Student: The target is a hemerythrin-like domain-containing protein from Pseudomonadota.

Target sequence: MDDRPQFISEFLVGIPLIDQEHRQLVDIAGDIYDSLGSNEVTAQAAARSAAARLLAYTVTHFASEEALMEAAGYPELEAHRQLHQQLLHQANDMAMRAELGDQYVPGDLSHFIYVWLVKHIQAQDKRFGEFMAARKD

Starting minibinder: ELERIARSLKERMIRALEYAAENVPPELFFAVLAAAVEMAREEGYEELGRGKEAEKIVEEVKSLLADKGLSDEERVEKVKEYLRRLQ

Co-folded model of the target and the binder:
Amino acid sequence: MDDRPQFISEFLVGIPLIDQEHRQLVDIAGDIYDSLGSNEVTAQAAARSAAARLLAYTVTHFASEEALMEAAGYPELEAHRQLHQQLLHQANDMAMRAELGDQYVPGDLSHFIYVWLVKHIQAQDKRFGEFMAARKD
Amino acid sequence: ELERIARSLKERMIRALEYAAENVPPELFFAVLAAAVEMAREEGYEELGRGKEAEKIVEEVKSLLADKGLSDEERVEKVKEYLRRLQ
């Protein structure tokens, strides 16, 4: 019933490095989605791996994005950092639950990554992309 | 532009590790580091991840995190100090 997560054009923000990192996050989401049809043991092992991968990509992506925002003088940088902290806290909690074998993590992680992609990318990262496009450099 | 980004890949790796040290709980930090190395290998960053300097950084971070004589917070603090010296 539910479609496998796919990268759609609405996720593009117009900054090649950031767009590439967003594609990597969609790949993680797809791997978790693929595991949901597996037995419980396999799905939980995939969730532990994906949660660690999510954290690794998240810290890389947030560090890259914040560095670019700082270099560009983005006025909303501090507000954006706060949103990053909220997402990172949730990702940390998810990874800790996965390490403890929480049976609901495979589904919760899939849902969290999807919301992360939609709410953060389309609402917040897109705003940074628009700021960069409006600059005359 | 792409050339400028490529020239800063080491700097971005250091920033990402520092970001993780400040924001990821110590209990998870080693798992995150291991995952990041594995993903870099899978995604074709092997030359950058196998670069002499990058390998040194990863191995030193692993060594600092393995020091059981220190608390988790102390180990993370030493990682942050090490990364700062590289800048």
């Amino acid at each position: 019933m539910d479609d496998r997560p796919q990268f759609i054009s609405e996720f593009l923000v117009g900054i090649p490095l950031i767009d590439q990192e967003h594609r990597q996050l969609v790949d993680i989401a797809g791997d978790i989605y693929d595991s949901l049809g597996s037995n419980e043991v396999t799905a939980q092992a995939a969730a532990r791996s994906a949660a660690a991968r999510l954290l690794a990509y998240t810290v890389t992506h947030f560090a890259s994005e914040e560095a670019l925002m700082e270099a560009a003088g983005y006025p909303e940088l501090e507000a954006h950092r706060q949103l990053h902290q909220q997402l990172l806290h949730q990702a940390n909690d998810m990874a800790m639950r996965a390490e403890l074998g929480d049976q609901y993590v495979p589904g919760d992680l899939s849902h969290f990554i999807y919301v992360w992609l939609v709410k953060h990318i389309q609402a917040q990262d897109k705003r940074f992309g628009e700021f960069m496009a409006a600059r005359k450099d | 532009e792409l050339e400028r980004i490529a020239r800063s890949l080491k700097e971005r790796m250091i920033r990402a590790l520092e970001y993780a040290a400040e924001n990821v709980p110590p209990e998870l930090f080693f798992a995150v580091l291991a995952a990041a190395v594995e993903m870099a290998r899978e995604e074709g960053y092997e030359e950058l991840g196998r670069g002499k300097e990058a390998e040194k950084i990863v191995e030193e971070v692993k060594s600092l995190l393995a020091d059981k004589g220190l608390s988790d917070e102390e180990r993370v603090e030493k990682v942050k100090e090490y990364l700062r010296r590289l800048q």

Tutor: Every structure and binding outcome here is a computed prediction, and none has been measured.

Student: What happens in the trial that pairs R12F with N23T?

Tutor: It is a predicted loss, so the starting design remains the parent. The binder's Asn23, on helix 1, hydrogen-bonds to target Gln85, rests against Leu88 and makes a backbone hydrogen bond with Asn92. Binder Arg12 only grazes target Leu17, Glu21 and Ser64. The shorter threonine may not reach Gln85, but the variant cannot be placed reliably on the target, and either swap could be responsible.

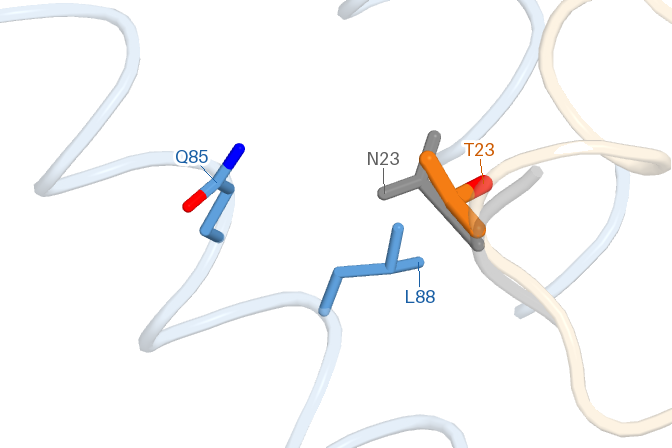
The N23T swap near target Gln85 and Leu88, with the old side chain in gray, the new one in orange and target residues in blue. These views use one predicted model apiece and draw its polar contacts as dashes; the text goes by what most predictions agree on, which may be fewer bonds.

Student: What about A16R with Y19E, both on helix 1?

Tutor: They bring a large predicted loss and are dropped. In the parent, binder Ala16 sits against target Thr60, while binder Tyr19 lies across target Val59, Phe62, Ala63 and Glu66 and hydrogen-bonds to that glutamate. The variant has no dependable binding position. Plausibly, trading the ring for an acid removes nonpolar contact and brings a negative charge near Glu66, though the long arginine may also contribute.

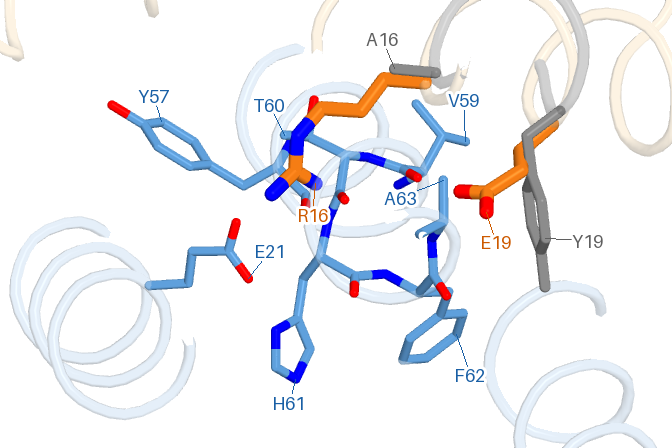
Y19E and A16R, with the variant laid onto the earlier design's pose, near target Val59, Thr60, Phe62 and Ala63.

Student: How do A36L and Y45H fare?

Tutor: This pair gives a predicted gain and makes the new parent. On binder helix 2, Ala36 hardly reaches target Ala56, whereas leucine settles against it. Binder Met39 also picks up target Thr60. Binder position 45, in a loop, has no lasting contact as tyrosine or histidine. A larger nonpolar side chain filling space above a small alanine is the likelier explanation, although the swaps are not separated.

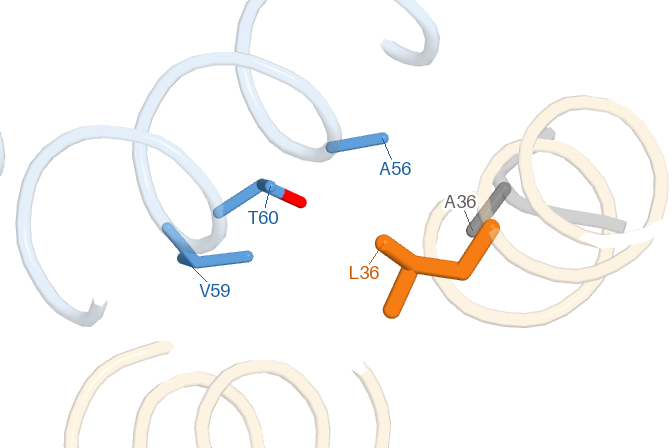
A36L beside target Ala56, Val59 and Thr60.

Student: Suppose two binder leucines become isoleucines, L2I and L36I.

Tutor: The prediction is essentially unchanged, and the parent stays. Binder Leu2 touches target Leu68 and Ala71, while Ile2 touches Ala71, Ala72 and Met132. Binder Ile36 keeps target Ala56 and adds Val59. Both positions seem to accept either shape of nonpolar side chain, and the added contacts bring no clear benefit.

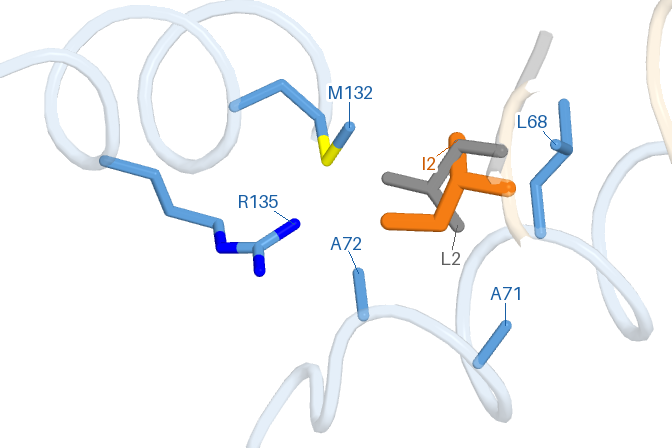
L2I with target Leu68, Ala71, Ala72 and Met132.

Student: And R15K together with L28M?

Tutor: A predicted loss, so neither is kept. Binder Arg15 leans on target Ala67, but lysine only brushes Ala63. On binder helix 2, Leu28 nestles among target Leu55, Ala95 and Met96; methionine keeps Ala95 and reaches Glu99, giving up the other two. Binder Arg12 also leaves target Leu17. The branched leucine may fit that nonpolar patch better than flexible methionine does.

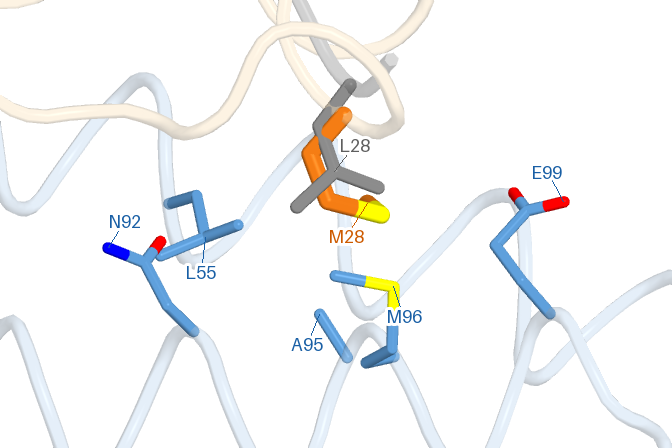
L28M among target Leu55, Ala95, Met96 and Glu99.

Student: What does Y19A do alongside N23V?

Tutor: The result is a large predicted loss, and the parent stands. Binder Ala19 has no ring to cover target Val59, Phe62 and Ala63, and no hydroxyl for Glu66. Binder Val23 has no side-chain amide to offer target Gln85. No trustworthy complex emerges, so I can only infer that removing these neighboring contacts together leaves helix 1 poorly anchored.

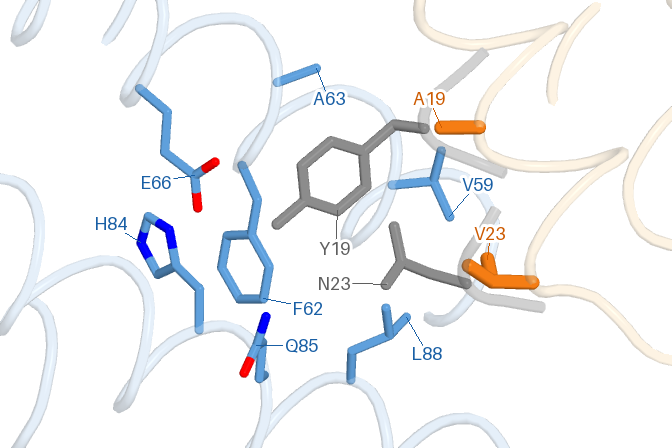
Y19A and N23V facing target Val59, Phe62, Glu66, Gln85 and Leu88.

Student: Where does the trial with A16F and P25H land?

Tutor: About level with the parent in the predictions, so it is not carried forward. Binder Phe16 keeps alanine's contact with target Thr60 and adds Ala63. In the loop after helix 1, binder Pro25 touches target Asn92; histidine retains that, adds a backbone hydrogen bond to it and reaches Met96. Binder Arg15 gains target Ala63 and binder Tyr19 gains target Leu88, but binder Leu28 loses target Leu55. Position 16 evidently has room for bulk, with no net reward here.

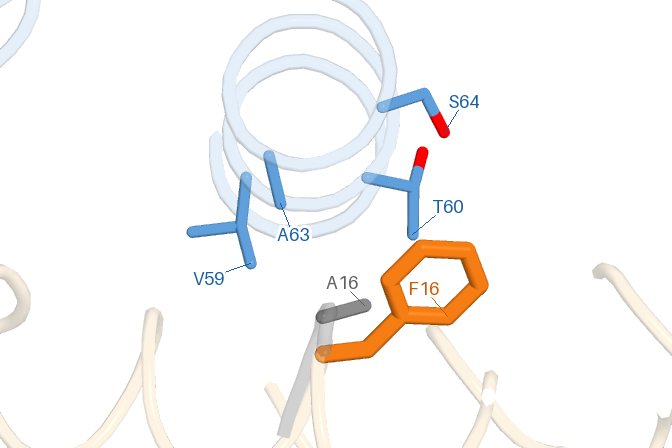
A16F near target Val59, Thr60, Ala63 and Ser64.

Student: How about A20G and E47T?

Tutor: No real change is predicted, and we keep the parent. Binder Ala20 touches target Val59, and glycine, lacking the methyl group, nearly loses it. Binder position 47, in a loop, has no persistent contact with either side chain. That small contact with Val59 appears dispensable.

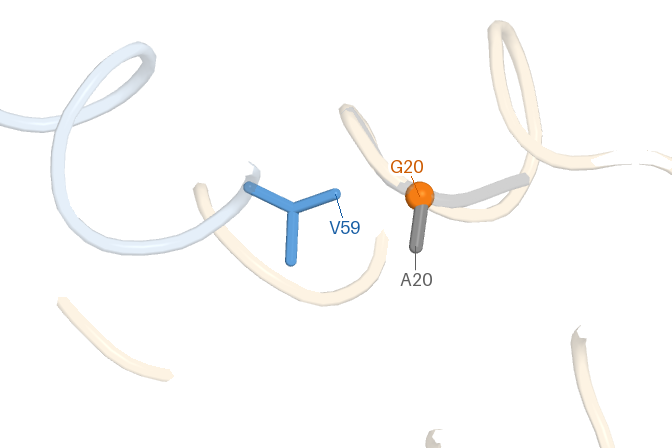
A20G opposite target Val59.

Student: What comes of R15F with P25G?

Tutor: That combination is set aside as a predicted loss. Binder Phe15 covers target Ala63 as well as arginine's Ala67, but binder Gly25 gives up proline's contact with target Asn92. The binder also moves: its Arg12, Val32 and Ala35 gain target Thr60, Val59 and Ala56 respectively, while its Ala6 and Arg12 leave target Leu17 and its Ala16 leaves target Thr60. Exchanging rigid proline for glycine may loosen the loop, though the phenylalanine could also drive the movement.

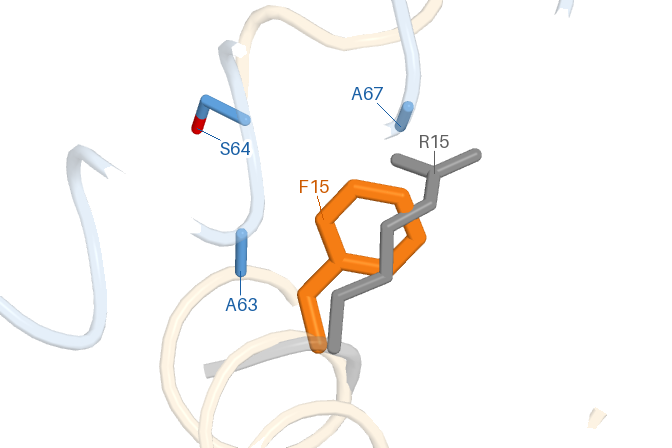
R15F beside target Ala63, Ser64 and Ala67.

Student: What if A20W is combined with L28G?

Tutor: Then the predicted loss is large, and both are discarded. The model finds no convincing way to seat this binder. Tryptophan may crowd target Val59, which binder Ala20 already touches, while glycine removes the binder side chain that meets target Leu55, Ala95 and Met96 and may weaken helix 2. Either could be enough.

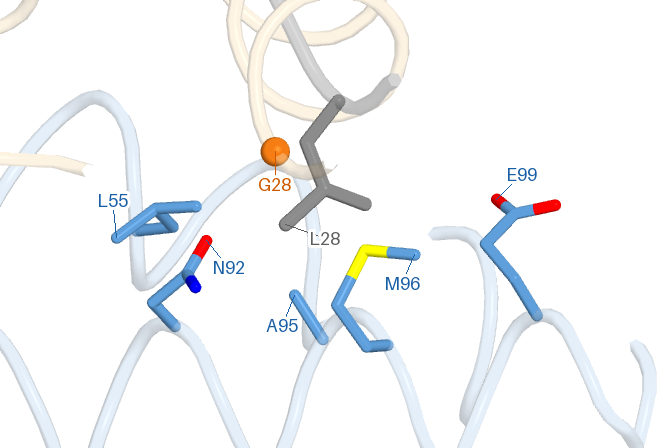
L28G near target Leu55, Ala95 and Met96.

Student: How does Y19W with M39Q compare with the parent?

Tutor: It shows a large predicted loss and is not retained. Binder Trp19 keeps target Val59 but abandons Phe62, Ala63 and Glu66, turning to Leu55 and Leu88 and hydrogen-bonding to Gln85. Binder Gln39 keeps target Tyr57 and Thr60 and hydrogen-bonds to the latter, but loses methionine's contact with Ala56.

Binder Arg12 gains a hydrogen bond to target Ser64, yet both it and binder Ala6 leave target Leu17, and binder Ala20 leaves target Val59. Binder Arg15 also ends up near target Arg81, another positive charge. The new hydrogen bonds apparently cannot make up for that repulsion and the disturbed nonpolar fit.

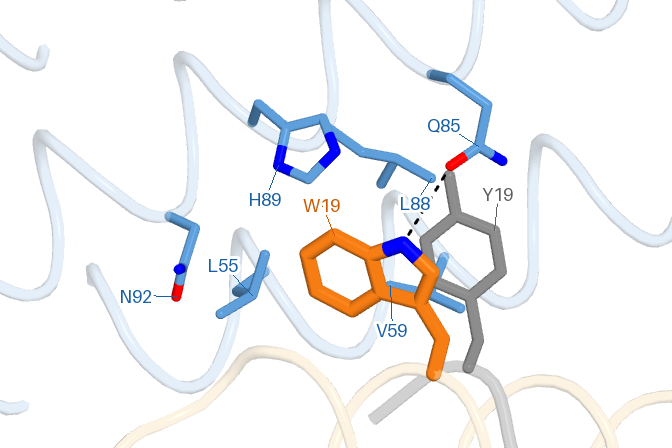
Y19W, with the old binder laid onto the new pose, near target Leu55, Val59, Gln85 and Leu88.

Student: And if R15K is paired with A16V?

Tutor: The predicted outcome is a draw, leaving the parent in place. Binder Lys15 lets go of target Ala67, and binder Val16 touches target Thr60 as alanine does. Binder Tyr19 gains target Leu88, while the binder's Leu2 loses target Ala71 and its Ala6 and Arg12 lose target Leu17. Since R15K is tolerated here, L28M becomes the likelier cause of the earlier loss, unless valine is compensating.

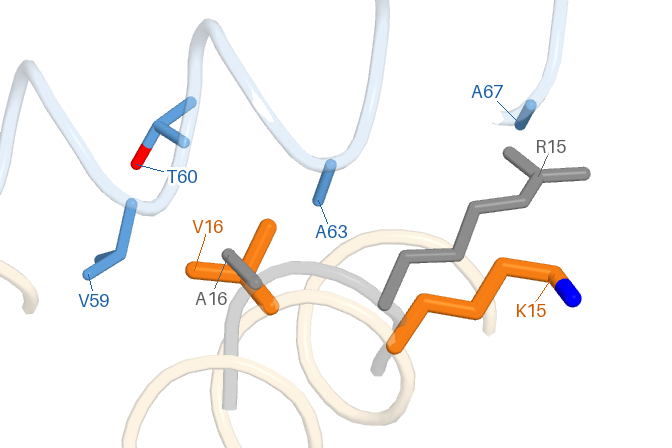
A16V and R15K near target Val59, Thr60, Ala63 and Ala67.

Student: What is the outcome for A31K and L48F?

Tutor: A predicted gain, and this variant takes over as the parent. Binder Ala31, on helix 2, scarcely meets target Ala52. Lysine is long enough to lie against target Glu99 and form a salt bridge with it. Binder position 48, in a loop, makes no regular contact before or after. The charge pair probably explains the gain, which comes even though binder Leu28 loses target Leu55 and binder Met39 loses target Thr60.

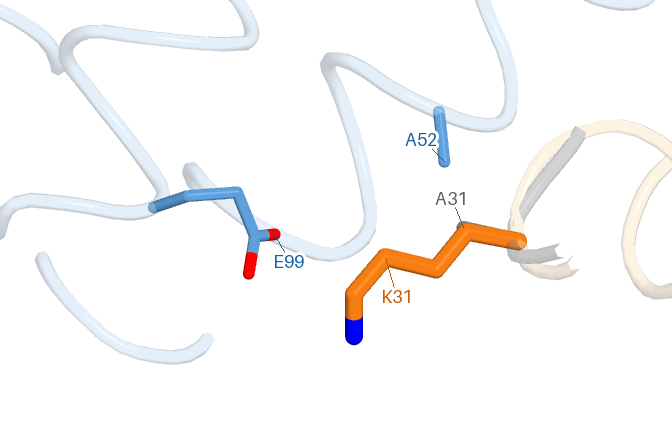
A31K with target Ala52 and Glu99.

Student: What do S8M and L9I do on helix 1?

Tutor: Together they produce a large predicted gain, and both pass into the new parent. Neither binder Ser8 nor Leu9 holds a consistent contact. With the swaps the binder resettles, laying Met8 across target Ala67, Glu70 and Ala71, and Ile9 against target Ala63 and Ser64. Binder Ile5 gains target Ala71, and binder Arg12 gains target Ala63 and Glu66. In exchange, the binder's Leu2, Arg15 and Ala16 release target Ala71, Ala67 and Thr60 respectively.

Alanines leave a shallow nonpolar surface on this target helix, which probably suits methionine and isoleucine. The credit belongs to the pair.

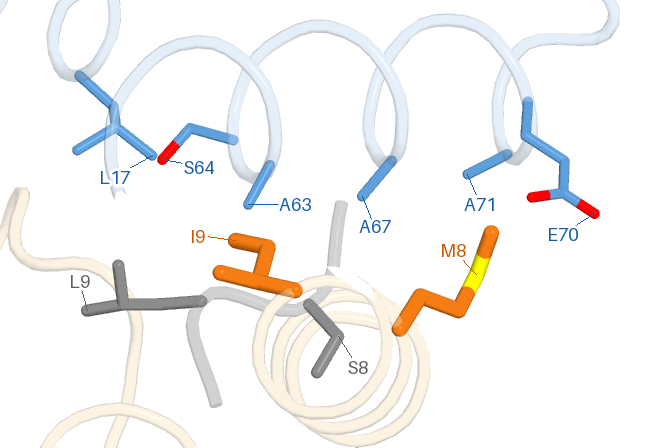
L9I and S8M, with the old binder laid onto the new pose, against target Ala63, Ser64, Ala67, Glu70 and Ala71.

Student: How does the design respond to V32W and E46Q?

Tutor: With a large predicted loss, so the parent is kept. Binder Val32, on helix 2, sits against target Leu55 and Ala56, and tryptophan adds Val59. Binder position 46, in a loop, has no stable contact either way. The binder is displaced, however. Its Arg12 forms a salt bridge with target Glu21 and its Tyr19 meets target Val59 and Phe62, but its Ile5 loses target Leu68 and Ala71 and its Met8 loses target Ala67. The bulky ring may act as a wedge that unseats helix 1.

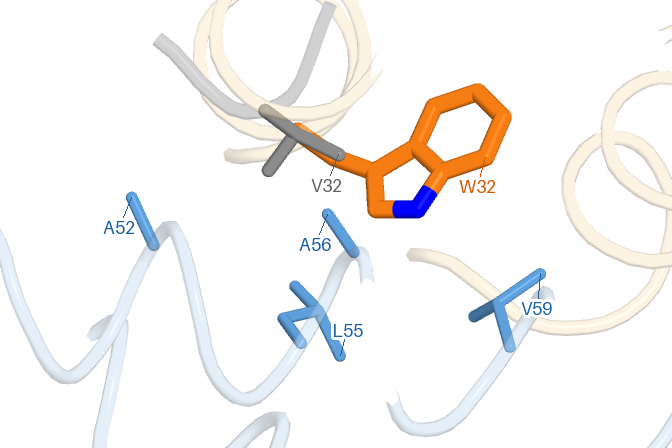
V32W near target Ala52, Leu55, Ala56 and Val59.

Student: What about K31E with F48L?

Tutor: The pair is rejected with a large predicted loss. In the parent, binder Lys31 pairs with target Glu99, despite lying near positively charged target Arg48. Glutamate replaces that salt bridge with two negative charges side by side. Binder Phe48 touches target Pro16 in this parent, and leucine does not. The binder slips, its Ala16 returning to target Thr60 and its Tyr19 to target Val59 and Phe62, while its Ile5 and Met8 lose their hold on target Leu68, Ala71 and Ala67. Charge reversal is a plausible cause, but the missing ring may matter too.

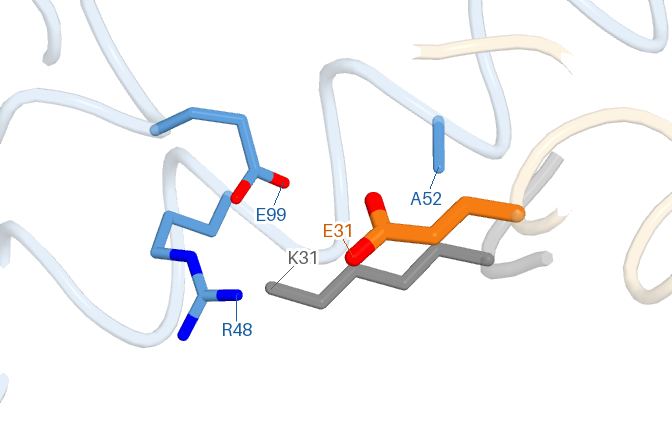
K31E near target Arg48, Ala52 and Glu99.

Student: Which design comes out best overall?

Tutor: The one carrying S8M, L9I, A31K, A36L, Y45H and L48F. It is a large predicted gain over the start, with a confidently modelled interface.

Its sequence: ELERIARMIKERMIRALEYAAENVPPELFFKVLAALVEMAREEGHEEFGRGKEAEKIVEEVKSLLADKGLSDEERVEKVKEYLRRLQ

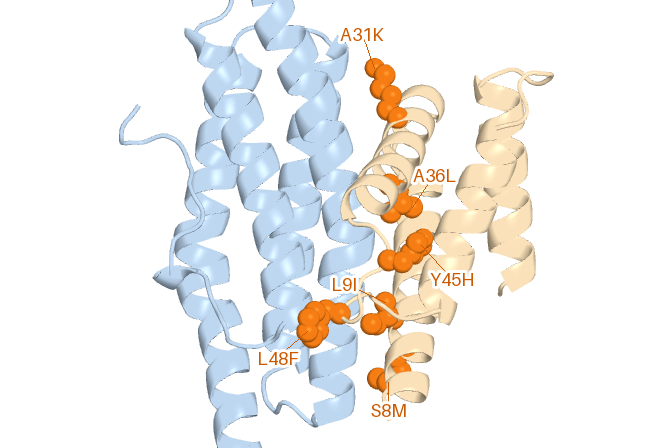
The whole final complex, with the target in pale blue, the binder in pale orange and side chains that differ from the start as orange spheres.

Student: So what does this target want from a binder?

Tutor: The predictions favor nonpolar side chains along the target helix from Leu55 to Ala71. On binder helix 1, Ile5, Met8 and Ile9 cover the stretch from target Ala63 to Ala71, while binder Met13, Ala16 and Leu17 gather at target Val59. Helix 2 supplies a compact Val32 against target Leu55 and Ala56, Leu28 against target Ala95, and Met39 against target Gln24, Arg53 and Tyr57. The binder's Pro25 and Phe48 meet target Met96 and Pro16 respectively.

Around this core, they favor positive side chains facing the target's glutamates: binder Arg12 with Glu66 and Glu70, binder Lys31 with Glu99, and binder Arg50 with Glu21. Binder Glu43 adds a hydrogen bond to target Gln24.

With the caution that all swaps come in pairs, the predictions argue against an acid at binder position 31, tryptophan at 20 or 32, glycine at 25 or 28, and methionine at 28. They also favor keeping binder Asn23 and Tyr19, since every variant replacing either is a predicted loss, although those trials precede the resettling that leaves Tyr19 against target Leu88. An added contact seems worthwhile only when the rest of the binder stays well seated.